# Side-chain replacements in a minibinder against an HTH gntR-type domain-containing protein

The target was an HTH gntR-type domain-containing protein, with the sequence: MNIAWNDSAPIYRQLKDKVVAMMLDGDLKAGEALPSVRQIAAEYQLNPITVSRAYQELADEELVEKRRGLGMYVTEGAREKLLASERDRFLKEEWPLVVERIQRLGLDFQKLVDRADKENK

The starting minibinder had the sequence: SARARLERKAEEYLAELEGDGLDDSHPAEAVAWAMYFFFVDDMGEEDDGLEADEVREFFAEWLRERRQ

Co-folded model of the target and the binder:
């Protein structure tokens, strides 16, 4: 797990967001264990309280769960829950701003789609 | 006993956390979560039959009593 910290948000929030991104990208799958709080605290030289807060919030959102004294594991369905939320946020909050900019620049939507398709193959 | 073990672990974890910069400004509940995660880490694959909420609440109460 590689994280570059910034001052835009609390450290625990940035850690939580990195874990969420890993779930969305498929790097951390349902049934897989999160690294221990000690491991993360040592690796990034963080206060263990900060790390545990991030893990607590993931558990509160049911993205991870405790398994019989073995630690925290990604829940079944966590990625699907996250994808649904991310799609909704993108379409409601980000996409309209992109559309507005496209229109202001006089760009052709179909040409933009065609360009993206060629790059993605 | 299970209680005696949890009390011993609480002492060990508090000392470890104090070495990492813990002070009395941290809420007992937040500290108890960190102690719980240390406890889970130390257990590895062992299953002692304790519920997560019971262990965490034990640490939280232990801390609250200590601070009084």

All structures described here were predicted, and every statement about binding was computed from them rather than measured.

## The first helix and the rim of the interface

In the models, G21R appeared to have no effect on binding to the target. The binder's Gly21, in the loop after helix 1, only grazed target Asn47. Arginine reached target Gln45 as well, but settled against neither residue. The starting sequence remained the template, the best design so far and the basis for the next replacement.

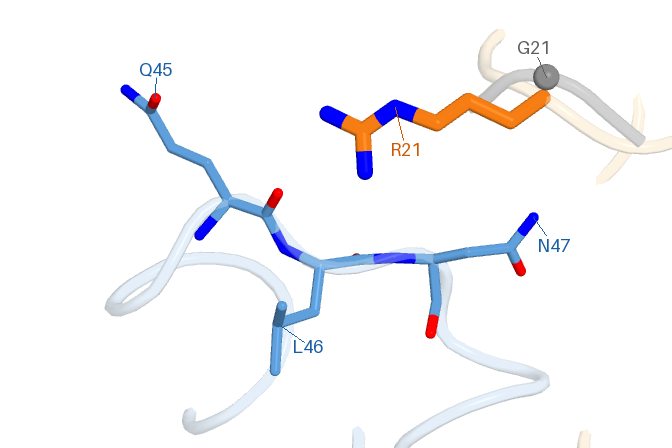
G21R beside target Gln45, Leu46 and Asn47, with the old residue in gray, the new side chain in orange and the target residues in blue. Here and below, any dashes link polar atoms that lie close in one sampled model; the text counts only contacts that most of the models share.

Modeling suggested that, upon A52G, the binder retained its affinity for the target. Ala52, in binder helix 3, had brushed target Lys66, whereas glycine made no consistent contact. Binder Val31 also left target Ile49. Neither contact seemed to contribute much, and the template was kept.

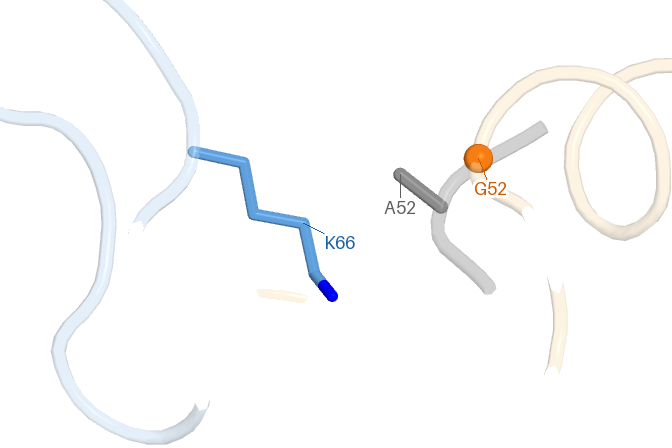
A52G near target Lys66.

Predicted affinity for the target was reduced after E16T. Glu16, in binder helix 1, had formed a salt bridge with target Arg38. Threonine is shorter and uncharged, so loss of this ion pair was a plausible cause, although the new complex was too uncertain for its contacts to be read. Glu16 stayed.

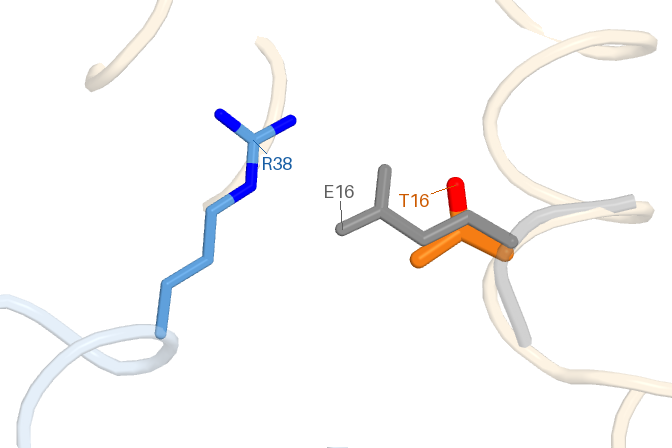
E16T opposite target Arg38.

A52L appeared to leave predicted binding unchanged. Where the alanine of binder helix 3 had skimmed target Lys66, leucine lay against target Arg68, and binder Glu16 added packing against target Arg38. Since glycine, alanine and leucine all fared alike, side-chain size seemed to matter little here. The replacement was not carried forward.

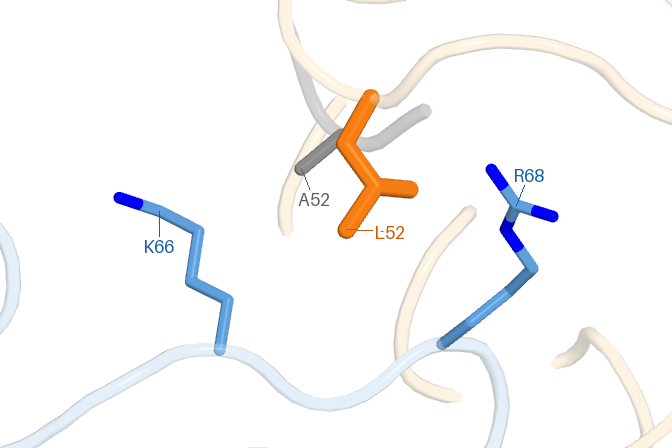
A52L with target Lys66 and Arg68.

According to the modeling, the binder kept its affinity upon E45F. Glu45, in the loop after binder helix 2, had rested against target Leu70. Phenylalanine might seem a better partner for a leucine, yet it made only glancing contact, and binder Val31 parted from target Ile49. The template was unchanged.

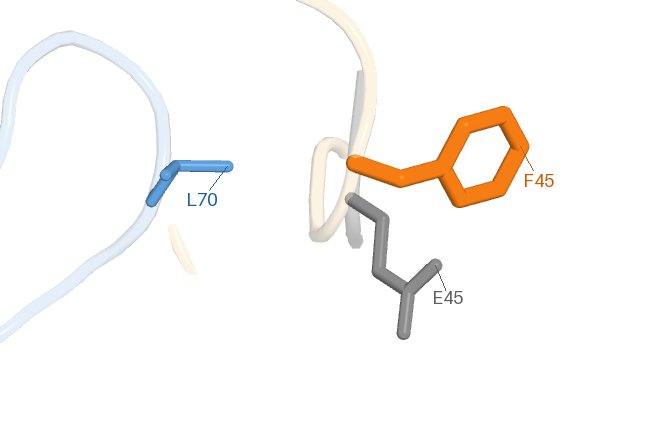
E45F beside target Leu70.

## The surface around target Pro48 and Ile49

Computed affinity after A34V was about the same. Ala34, in binder helix 2, lay just within reach of target Pro48, Ile49 and Ser52. Valine fitted more closely against Pro48 and Ile49, but these residues lost their respective contacts with binder Asp20 and Val31. Gains and losses may have cancelled, and alanine was retained.

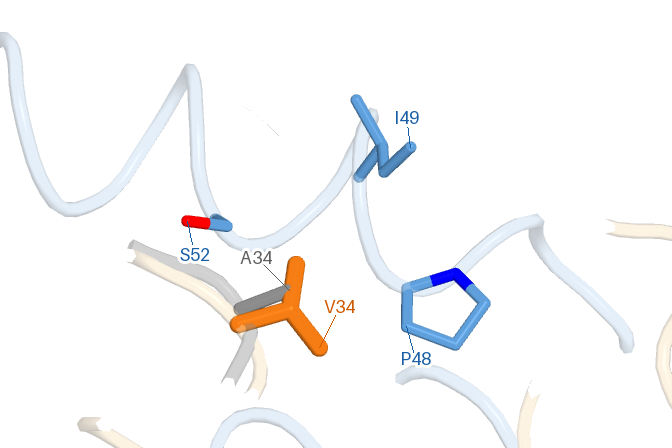
A34V facing target Pro48, Ile49 and Ser52.

A34L appeared to impair binding in the prediction. The light contacts of binder Ala34 gave way to a complex that could not be placed reliably. As valine had been tolerated, the likeliest inference was that the longer leucine exceeded the space between helix 2 and the target. The design was set aside.

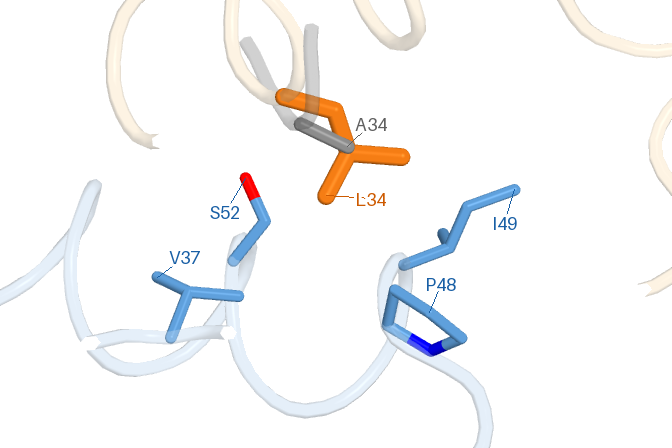
A34L with target Val37, Pro48, Ile49 and Ser52.

Modeling suggested that, upon D20W, the binder gained affinity for the target. Asp20, in binder helix 1, had leaned only on target Pro48, while tryptophan spread across target Ala41, Leu46 and Pro48. A broad indole ring probably suited this nonpolar patch better than a small carboxylate, which is costly to remove from water. Although binder Val31 lost contact with target Ile49, this design became the template.

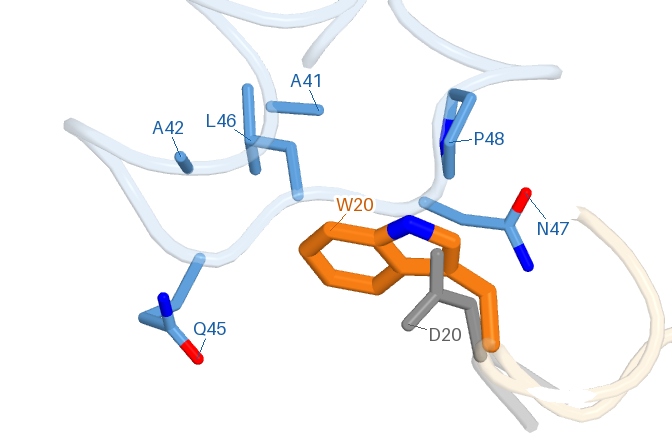
D20W among target Ala41, Ala42, Gln45, Leu46, Asn47 and Pro48.

Predicted affinity improved after L22V. Leu22, in the loop following binder helix 1, had made only marginal contact with target Ile49, whereas valine nestled against it. The smaller residue thus made the closer contact, perhaps because branching near the backbone placed its methyl groups where the isoleucine could meet them. L22V joined D20W in the template.

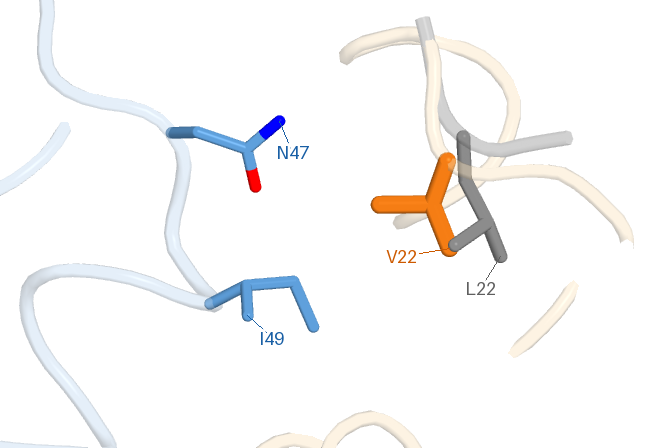
L22V near target Asn47 and Ile49.

W33L appeared to impair modeled binding severely. Trp33, in binder helix 2, had lain against target Gln56. Leucine instead met target Pro48 and Ile49, and the binder shifted on the target. Binder Glu29 now reached target Ile49, and binder Tyr36 reached target Val37 and Met72, but binder Leu17, Trp20 and Phe37 lost their respective contacts with target Pro48, Leu46 and Ser52. The large ring may therefore have held the whole interface in register, and it was kept.

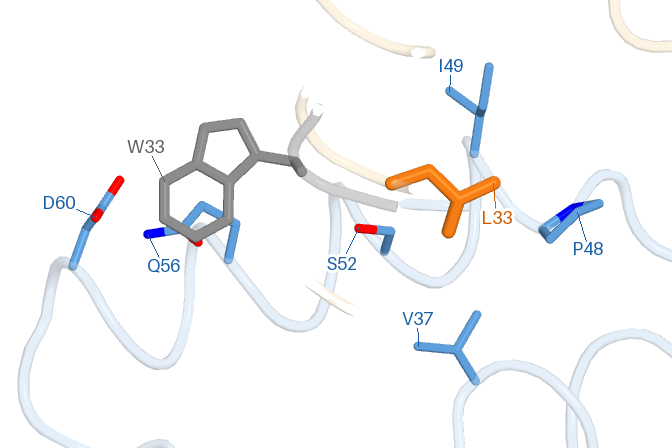
W33L with target Val37, Pro48, Ile49, Ser52, Gln56 and Asp60.

The models indicated that, upon A34S, the binder retained its affinity. In place of the faint contacts of binder Ala34, serine formed hydrogen bonds to target Ser52 and the backbone of target Pro48. A hydroxyl gives up bonds to water when it enters an interface, which may explain the lack of net gain. The template kept alanine.

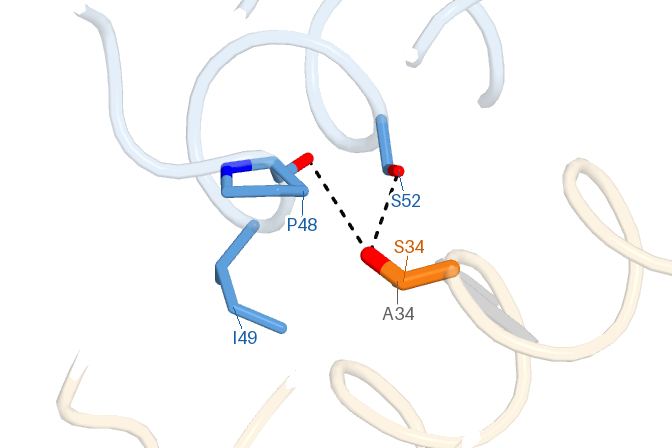
A34S facing target Pro48, Ile49 and Ser52.

## The target's Arg68 loop and Ala41 patch

Affinity for the target was predicted to improve after G44D. Gly44, in the loop after binder helix 2, had grazed target Arg68 and Gly69, and aspartate itself only brushed Arg68. The new contacts arose nearby, where binder Met43 and Asp48 both settled against that arginine and Asp48 formed a salt bridge with it. Replacing a flexible glycine may have favored a loop shape that presented these neighbors, and the added negative charge may also have helped. G44D was carried forward with D20W and L22V.

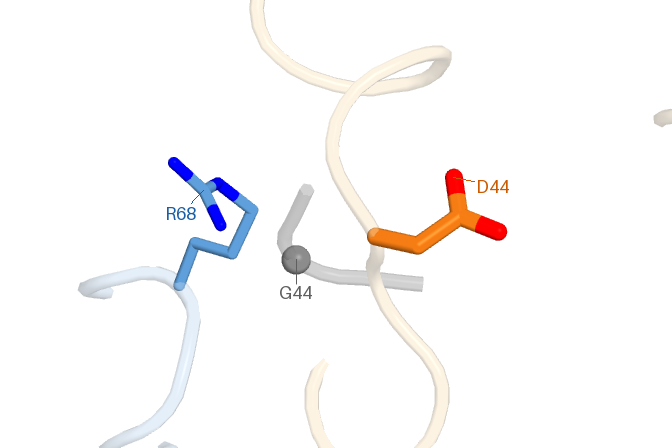
G44D near target Arg68, with the old binder laid onto the new pose.

W20F appeared to weaken predicted binding. In the current template, binder Trp20 covered target Ala41, Ala42, Gln45, Leu46 and Pro48 and made a backbone hydrogen bond with target Asn47. Phenylalanine kept only the contacts with Ala41 and Pro48. Its smaller ring seemed unable to span the patch, and tryptophan stayed.

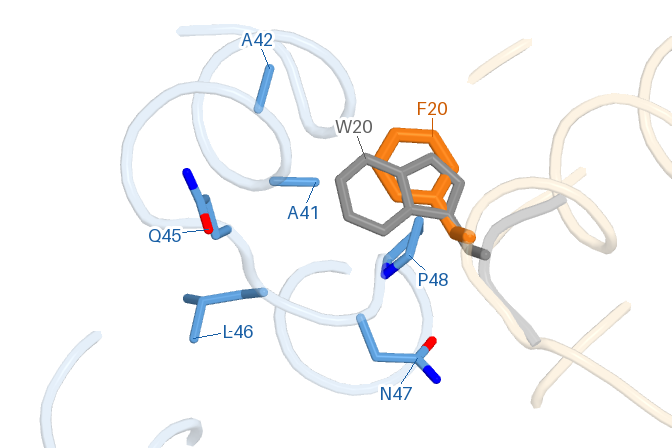
W20F among target Ala41, Ala42, Gln45, Leu46, Asn47 and Pro48.

Modeling suggested that, upon E45Y, the binder lost affinity for the target. Binder Glu45 by now only skimmed target Arg68. Tyrosine pressed against that arginine, but binder Met43 and Asp48 no longer did, and binder Val40 left target Met72. The ring may have displaced more useful partners. Phenylalanine had been tolerated here, but in an earlier template that lacked those contacts. Glu45 was retained.

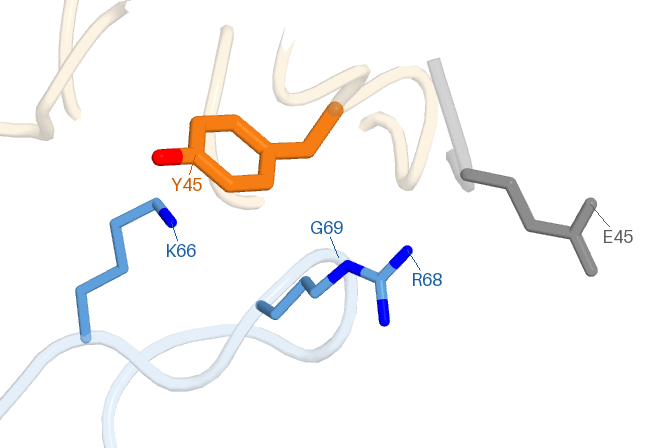
E45Y with target Lys66, Arg68 and Gly69, the old binder superposed on the new pose.

## The second helix and its flanking contacts

Computed affinity was greatly reduced after F37D. Phe37, in binder helix 2, had been surrounded by target Val37, Ser52, Tyr55, Gln56 and Met72. Aspartate kept the contact with Val37 and hydrogen-bonded to Ser52, but lost the rest. Binder Val40 also left target Gly71 and Met72, and binder Asp48 no longer lay against target Arg68, while binder Ala34 moved onto target Ile49. A short, charged group probably left this largely nonpolar pocket underfilled and was costly to bury. Phe37 stayed.

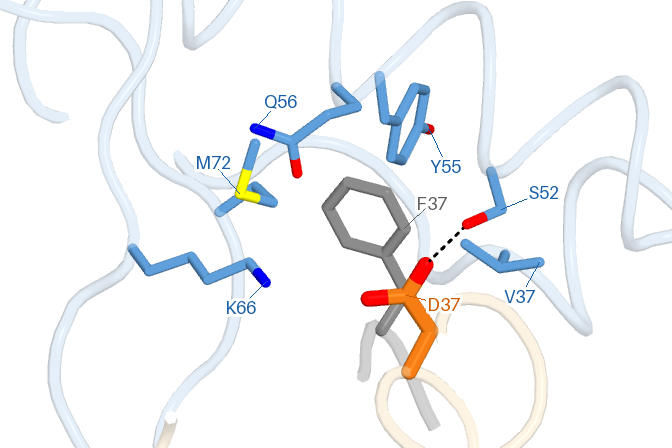
F37D among target Val37, Ser52, Tyr55, Gln56, Lys66 and Met72.

F38Y appeared to have no effect on modeled binding. Phe38, in binder helix 2, had rested against target Arg38 and Pro48. Tyrosine kept Arg38 and exchanged Pro48 for target Val37. Either ring seemed adequate beside the arginine, with no evident benefit from the hydroxyl, and the template was unchanged.

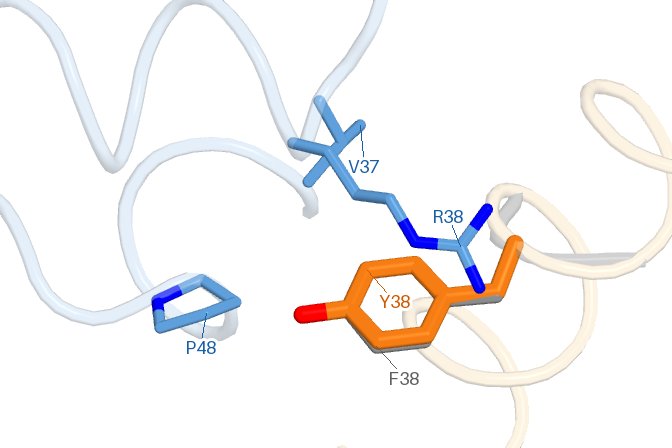
F38Y beside target Val37, Arg38 and Pro48.

The predictions suggested that, upon D48L, the binder retained its affinity. Binder Asp48 had lain against target Arg68 and formed a salt bridge with it, whereas leucine at this loop position found no stable partner. Binder Met43 also left Arg68, and binder Tyr36 and Ala52 left target Lys66. In exchange, binder Asp44 formed a salt bridge with that lysine, and backbone hydrogen bonds joined binder Phe38 to target Arg38 and binder Val40 to target Gly71. These may have offset the losses. The replacement was not adopted.

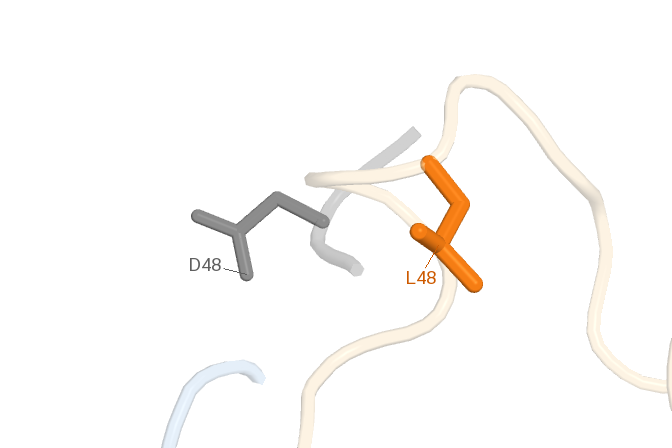
D48L with the old binder laid onto the new pose and no target residue close enough to be drawn.

Predicted affinity fell sharply after Y36E. Tyr36, in binder helix 2, had lain along target Lys66. Glutamate could in principle pair with a lysine, but no dependable arrangement of the complex emerged, so contacts could not explain the result. Because D48L had lost the same lysine contact without penalty, the ring may also have served to support the binder's own structure. Tyrosine was kept.

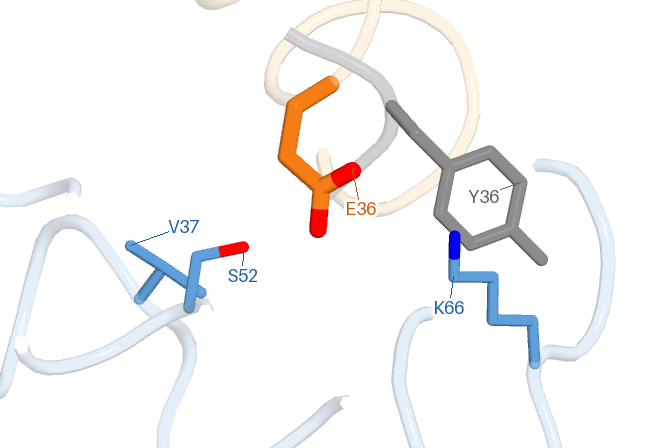
Y36E with target Val37, Ser52 and Lys66.

W20Y appeared to impair binding in the models. Like phenylalanine, tyrosine at this helix 1 position reached target Ala41 and Pro48 but gave up Ala42, Gln45, Leu46 and the hydrogen bond with Asn47. Binder Met43 gained a backbone hydrogen bond with target Gly69, while binder Tyr36 left target Lys66. A hydroxyl seemed no substitute for the breadth of the indole, and the template stood.

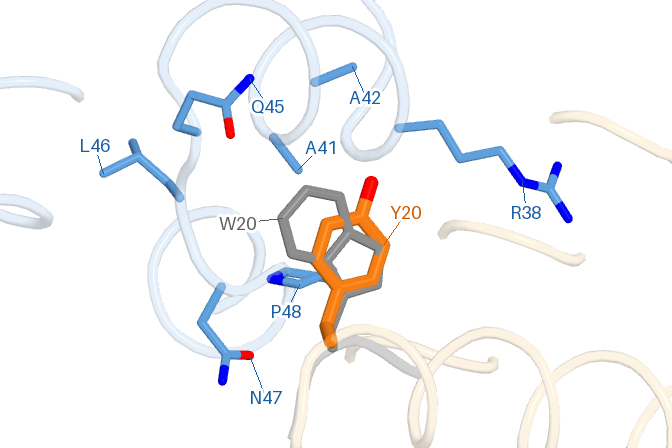
W20Y among target Arg38, Ala41, Ala42, Gln45, Leu46, Asn47 and Pro48.

## The interface as a whole

The best design combined D20W, L22V and G44D. It was predicted to bind far better than the starting design, and its interface was modeled with confidence.

Its sequence was: SARARLERKAEEYLAELEGWGVDDSHPAEAVAWAMYFFFVDDMDEEDDGLEADEVREFFAEWLRERRQ

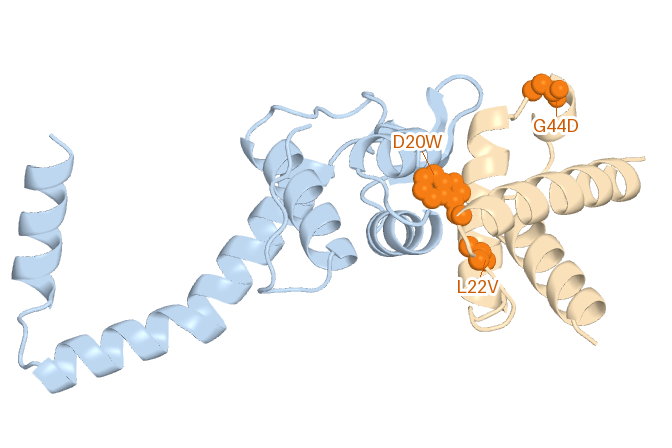
The whole final complex, with the target in pale blue, the binder in pale orange and the side chains that differ from the start as orange spheres.

The predictions favored an aromatic face on binder helix 2, with Trp33 against target Gln56, Tyr36 along target Lys66, and Phe37 in the pocket lined by target Val37, Tyr55 and Met72. Binder position 38 accepted phenylalanine or tyrosine, and position 34 accepted a small residue, whether alanine, serine or valine. Alongside this face, the models preferred tryptophan at binder position 20, spanning the target patch from Ala41 to Pro48, and valine at position 22, against target Ile49.

Acidic side chains complemented the target's arginines. Binder Glu16, Asp41 and Asp42 paired with target Arg38, although only Glu16 was tested, and aspartate was favored over glycine at binder position 44, near target Arg68. Binder positions 21, 48 and 52 were indifferent to the replacements tried.

The predictions argued against replacing the binder's rings at positions 33, 36 and 37 with smaller aliphatic or acidic groups, which brought the largest losses. They also disfavored a smaller ring at position 20, threonine in place of the charge at 16, the bulk of leucine at 34, and tyrosine at 45 once the surrounding loop had engaged target Arg68.